Binding an exposed protein strand poses a chemical problem: backbone groups that give up water need new hydrogen-bond partners, while nearby greasy and charged side chains need compatible neighbours. Here the target is an LSM domain-containing protein from Hexamita inflata, and the binder is a 74-residue miniprotein.

Target: MQDETTMPVYAIYQYVKSAQKVSVVLNRKKFTLEGRIEGFDEFFNLVLSEVSKVENGERKNINGRMVIKGESIAMVRTV

Starting binder: NINLELPEGYQLVIIREAQGDFVSWTFILIFPSGKKLKETYILNKNSPEYPETLEEAEEDFAQMAKEAIEEASQ

Modelled complex:
């Protein structure tokens, strides 16, 4: 009931707690990034781990952690 | 608008929460049994891709909902 509504920052907070795998659509990019959110800040900058770059149905793993600037994000959804 | 036809007994709840440049859209399909399918999409309203990303979110949820309804009809 009350837990059914989610402000953006609270949703991201919950994803960090659960290490939820997400798909991140980026501004003006032909690929998306998938990974687990390990952290974020008040500007919606995200830290992802277990990152994959997905383009035209092809998936490439990226070693290490990745920081995504909030201003570059178009959409975040779970996968 | 989400393009989803609902059989009798189903409900669709759509919740929007905005915070600065970001908005969450939560879609909840409620089955006649009371079971729920819920997804949240976090969109950047300041993105050059907005509102096309909202359309993408709506299509994504509509597809998941259609599959869930079909499965429940077994």
């Amino acid at each position: 009931m009350q837990d059914e509504t989610t402000m953006p920052v609270y949703a991201i907070y919950q994803y960090v707690k659960s290490a939820q795998k997400v798909s991140v659509v980026l501004n003006r990019k032909k690929f998306t990034l998938e990974g687990r959110i390990e952290g974020f800040d008040e500007f919606f900058n995200l830290v992802l781990s277990e990152v994959s770059k997905v383009e035209n149905g092809e998936r490439k793993n990226i070693n290490g952690r990745m920081v995504i600037k909030g201003e570059s994000i178009a959409m975040v959804r779970t996968v | 608008n989400i393009n989803l036809e609902l059989p009798e007994g189903y409900q669709l709840v759509i919740i929007r929460e905005a915070q600065g440049d970001f908005v969450s859209w939560t879609f909840i399909l409620i089955f006649p049994s009371g079971k729920k399918l819920k997804e949240t999409y976090i969109l950047n309203k300041n993105s050059p891709e907005y509102p096309e990303t909202l359309e993408e979110a709506e299509e994504d949820f509509a597809q998941m909902a259609k599959e869930a309804i079909e499965e429940a009809s077994q």

All structures and binding outcomes here are predictions, with no experiment behind them. Each mutant carries replacements in the binder and is compared with the running best, initially the starting design.

## Mutant 1

Problem: Do Gln19Asp, Asn44Asp and Pro48Ser help or hurt binding?

Solution: They are predicted to hurt greatly. Binder Gln19 lies against target Met7, Pro8 and Val9, Asn44 hydrogen-bonds to the backbone of target Ile73 and Ala74, and Pro48 touches target Asn27 and Arg28. The mutant has no reliable placement, perhaps because aspartate lacks the amides' side-chain hydrogen-bond donors.

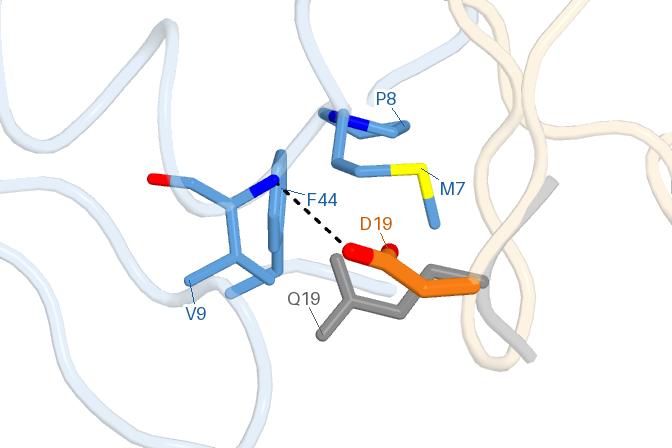
Gln19Asp near target Met7, Pro8, Val9 and Phe44, with the old side chain gray, the new orange and the target blue. The close-ups each come from a single predicted structure, whose polar contacts are dashed; the discussion ignores those that don't recur across predictions.

## Mutant 2

Problem: Would Thr26Leu, Lys38Asn and Thr40Leu give a better binder?

Solution: No, a far worse one is predicted. The leucines add packing against target Thr6, Pro8, Ala11, Ile12 and Tyr15. However, binder position 38 loses its salt bridge to target Glu4, and Gln19 its hydrogen bond to target Val9. The extra bulk may displace neighbouring contacts.

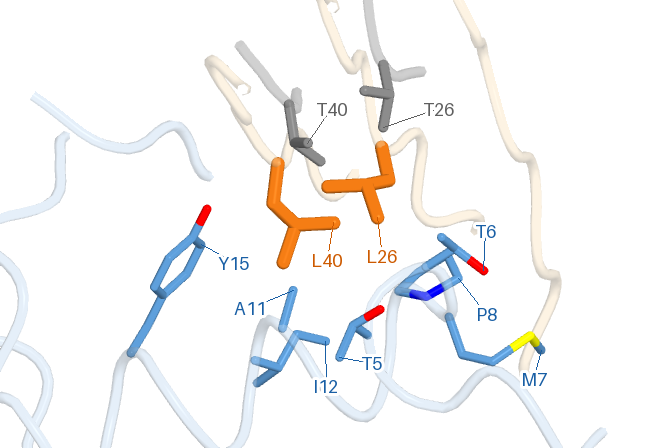
Thr40Leu and Thr26Leu beside target Thr6, Pro8, Ala11, Ile12 and Tyr15.

## Mutant 3

Problem: What is the outcome of Phe22Lys with Pro48Gly?

Solution: A large predicted reduction in binding. Binder Phe22 rests on a hydrophobic patch formed by target Pro8, Phe44 and Ile73. Lysine probably suits it poorly, and glycine may loosen the binder's loop. No dependable pose emerges.

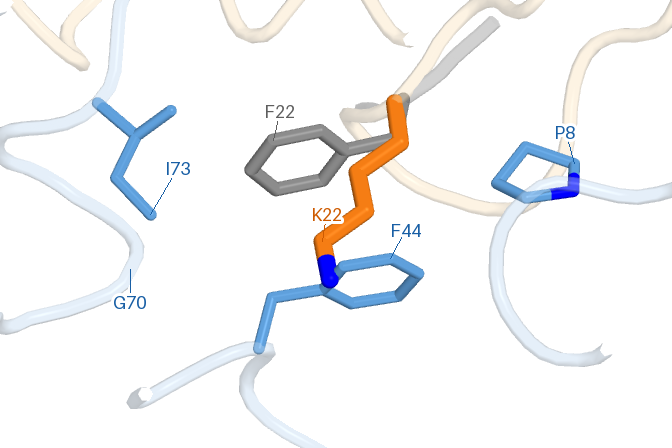
Phe22Lys, overlaid on the earlier pose, near target Pro8, Phe44, Gly70 and Ile73.

## Mutant 4

Problem: Do Lys36Asn and Pro48Trp help or hurt?

Solution: They hurt predicted binding. Binder position 36 gives up its salt bridge to target Glu4, while tryptophan touches target Arg28 but misses Asn27. Every mutant replacing Pro48 fares worse, suggesting its rigid ring helps, though it never changes alone.

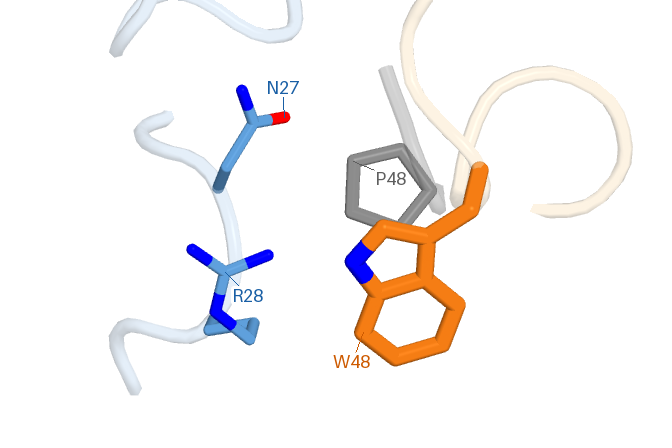
Pro48Trp beside target Asn27 and Arg28.

## Mutant 5

Problem: Would Glu39Asp with Ala57Ser make a better binder?

Solution: No, an equivalent one is expected. The shorter acid still hydrogen-bonds to target Thr78, and serine, like alanine, only grazes target Met75. The starting design remains the running best.

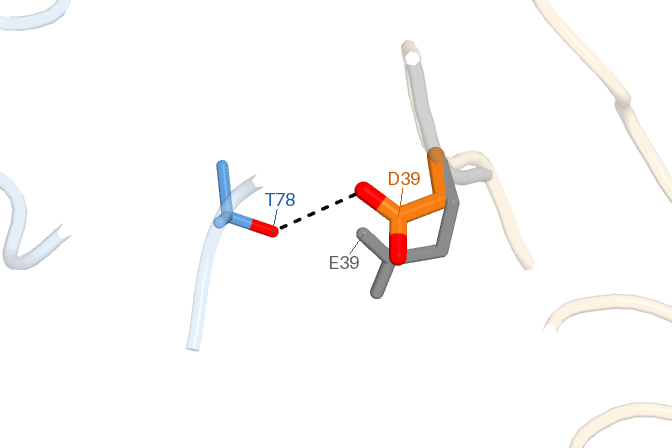
Glu39Asp beside target Thr78.

## Mutant 6

Problem: What follows from Ala18Val, Lys38Asn and Asn44Val?

Solution: A large drop in predicted binding. Binder Val44 keeps the backbone pairing with target Ala74, but its hydrocarbon side chain cannot hydrogen-bond to target Ile73. The salt bridge from position 38 to target Glu4 also disappears, so either loss could matter. Binder Val18 remains peripheral.

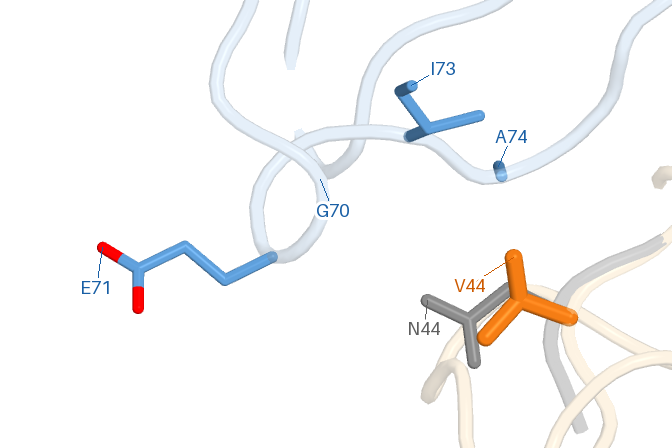
Asn44Val near target Gly70, Glu71, Ile73 and Ala74.

## Mutant 7

Problem: Do Glu49Asp and Thr53Val help or hurt?

Solution: They help predicted binding, and this mutant becomes the running best. Binder Asp49 retains the hydrogen bond to the backbone of target Arg28. In the binder's helix, valine swaps threonine's hydroxyl for a methyl, extending contact from target Met75 to Val25 and Ala74. A similarly sized but greasier residue plausibly suits this patch, although either replacement could contribute.

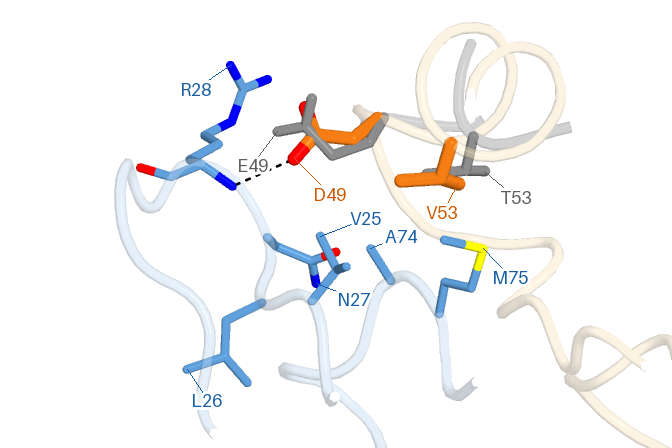
Glu49Asp and Thr53Val near target Val25, Arg28, Ala74 and Met75.

## Mutant 8

Problem: Would Leu43Ala with Asn44Glu yield a better binder?

Solution: No, the prediction is much worse. Binder Ala43 still touches target Met75, but offers less hydrophobic surface. Glu44 preserves the backbone pairing with target Ala74 while losing the hydrogen bond to target Ile73.

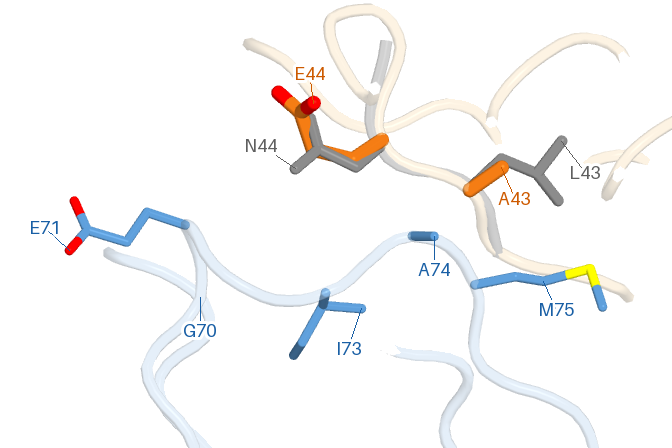
Asn44Glu and Leu43Ala near target Ile73, Ala74 and Met75.

## Mutant 9

Problem: How do Ala57Gly and Asp60Glu affect binding?

Solution: No meaningful shift is predicted. The longer acid maintains the binder helix's salt bridge to target Arg77, and glycine gives up only a marginal contact with target Met75.

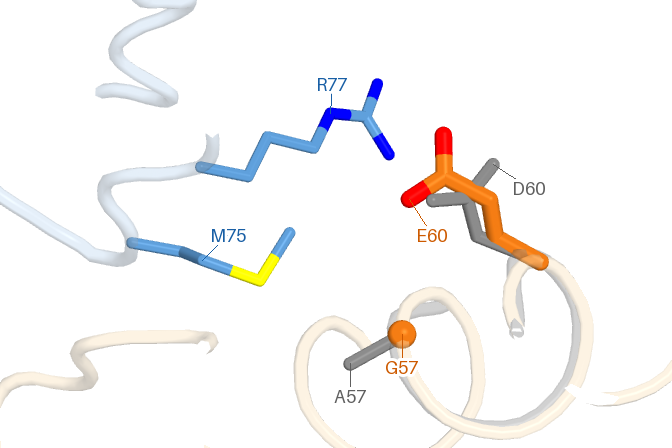
Asp60Glu and Ala57Gly beside target Met75 and Arg77.

## Mutant 10

Problem: Do Glu17Asp, Ala18Thr and Glu56Met help or hurt?

Solution: Neither, by prediction. Binder Asp17 still contacts target Thr6 and Met7, Thr18 stays marginal, and Met56 takes over packing against target Met75. Binder Lys36 loses its salt bridge to target Glu4, suggesting that link is dispensable.

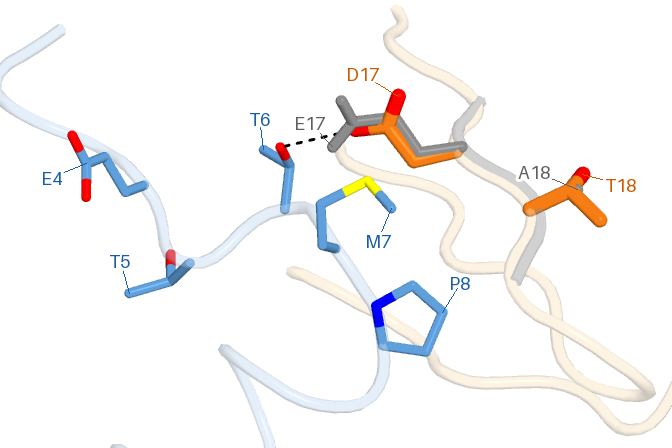
Glu17Asp and Ala18Thr along target Glu4 through Pro8.

## Mutant 11

Problem: Would Ile15Val with Glu17Met give a better binder?

Solution: No, a comparable one is predicted. Binder position 15 shifts from target Glu4 to Thr5. Methionine trades glutamate's hydrogen bonds to the target backbone for packing against Thr5 and Met7. This end of the target seems accommodating.

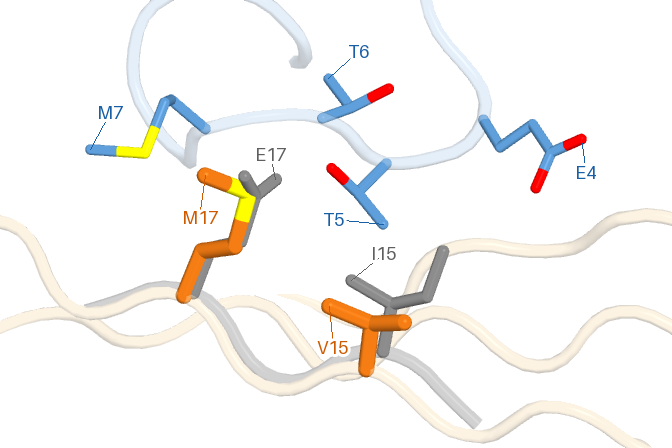
Glu17Met and Ile15Val along target Glu4 through Met7.

## Mutant 12

Problem: What is the outcome of Lys36Tyr with Val53Arg?

Solution: A steep reduction in predicted binding. Tyrosine drops the salt bridge to target Glu4. Arginine reaches target Val25 and Ala74 but loses Met75. Since mutant 10 tolerates losing that bridge, the long, charged residue on a hydrophobic patch is the likelier cause.

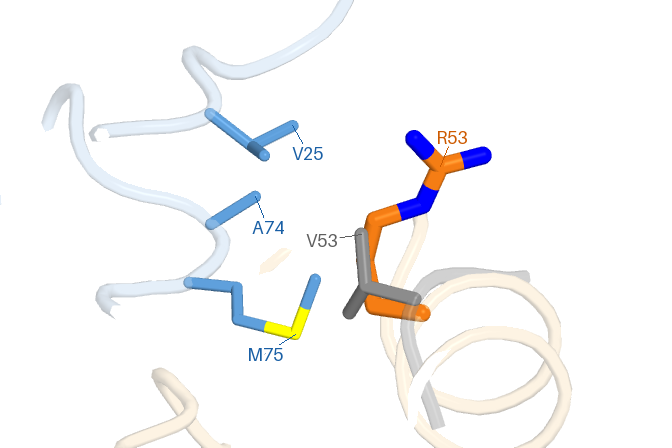
Val53Arg against target Val25, Ala74 and Met75.

## Mutant 13

Problem: Do Ile42Leu, Ser47Lys and Val53Ile help or hurt?

Solution: They hurt badly in the prediction. Binder Leu42 keeps its backbone pairing with target Val76 and gains packing. Lysine exchanges serine's hydrogen bond to target Asn27 for one to Glu71, and Ile53 loses target Val25 despite being larger. Fit may matter more than hydrophobicity alone.

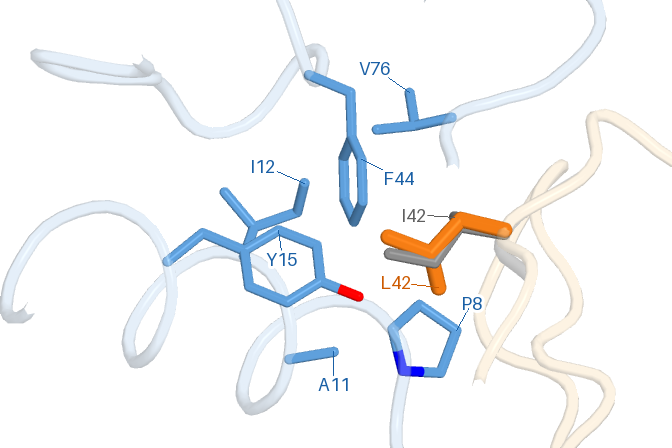
Ile42Leu among target Pro8, Ala11, Ile12 and Val76.

## Mutant 14

Problem: Would Tyr41Phe, Asn44Arg and Asp49Pro make a better binder?

Solution: No, a much worse one is expected. Phenylalanine preserves packing on target Met75 and Arg77. Arginine hydrogen-bonds to target Gly70 instead of Ile73, and proline loses the bond to target Arg28. Those two polar changes are the likelier causes.

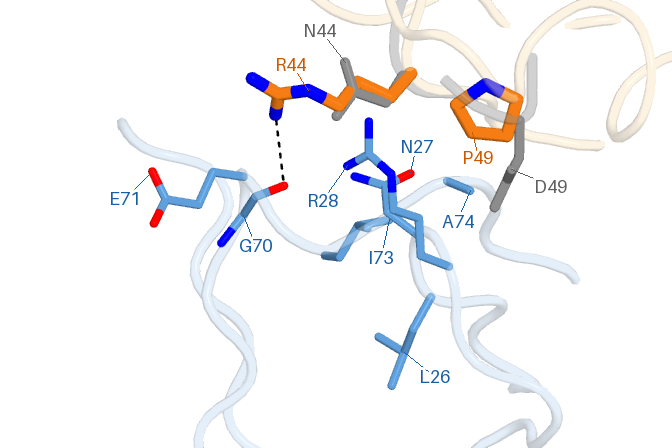
Asn44Arg and Asp49Pro near target Asn27, Arg28, Gly70, Ile73 and Ala74.

## Mutant 15

Problem: What follows from Ile28Leu with Leu43Phe?

Solution: Essentially no change in predicted binding. Binder position 28 lets go of target Glu4, while phenylalanine covers target Met75 as leucine does. Position 43 apparently has room for a larger hydrophobe.

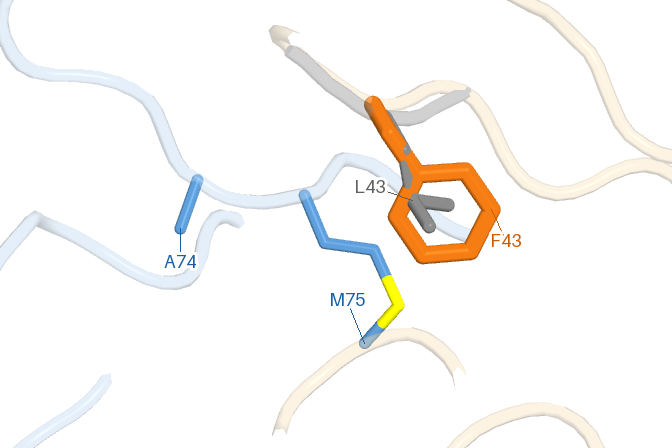
Leu43Phe beside target Ala74 and Met75.

## Mutant 16

Problem: Do Ala18Pro, Ile28Val and Asp60Leu help or hurt?

Solution: They help predicted binding, giving a new running best. Binder Pro18 hardly meets target Met7, and Val28 releases target Glu4. Leu60 replaces the salt bridge to target Arg77 with packing, plausibly along arginine's hydrocarbon stem, and binder Ile42 gains contact with target Pro8. The contacts do not reveal which replacement is responsible.

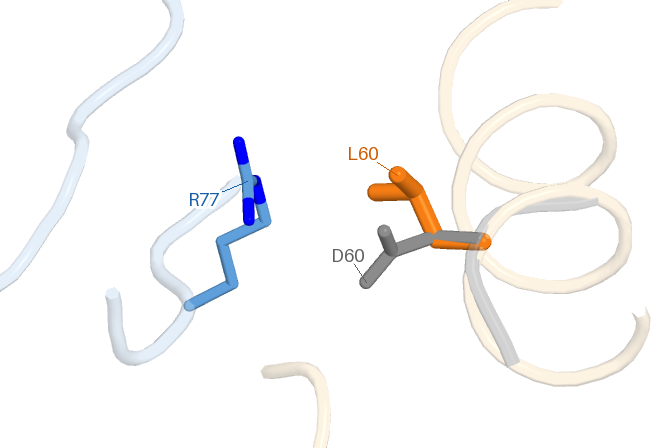
Asp60Leu beside target Arg77.

## What the target wants

The best design overall is mutant 16, combining Glu49Asp and Thr53Val with Ala18Pro, Ile28Val and Asp60Leu. It is predicted to bind far better than the start.

Final binder: NINLELPEGYQLVIIREPQGDFVSWTFVLIFPSGKKLKETYILNKNSPDYPEVLEEAEELFAQMAKEAIEEASQ

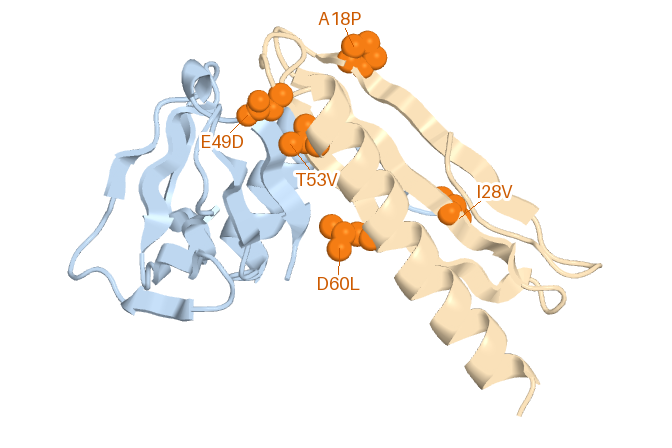
The final complex, with the target pale blue, the binder pale orange and the changed side chains as orange spheres.

The predictions favor a binder strand pairing through positions 42 and 44 with target Val76 and Ala74, with asparagine at 44 also bonding to Ile73. Around it, they favor binder Phe22 on target Pro8, Phe44 and Ile73, Gln19 at target Val9, and Ile42 against target Pro8 and Ile12.

Target Met75 and its neighbours appear to want hydrophobic cover: compact valine at binder position 53 and leucine or phenylalanine at 43. Target Arg77 accepts leucine at binder position 60. Target Asn27 and Arg28 suit a binder loop with serine at 47, proline at 48 and an acid at 49.

The predictions disfavor charges at binder positions 22 and 53, added bulk at 26 and 40 together, and replacing Asn44 or Pro48, while contacts with target Glu4 seem less important. Because every mutant combines replacements, these preferences for individual positions remain inferences.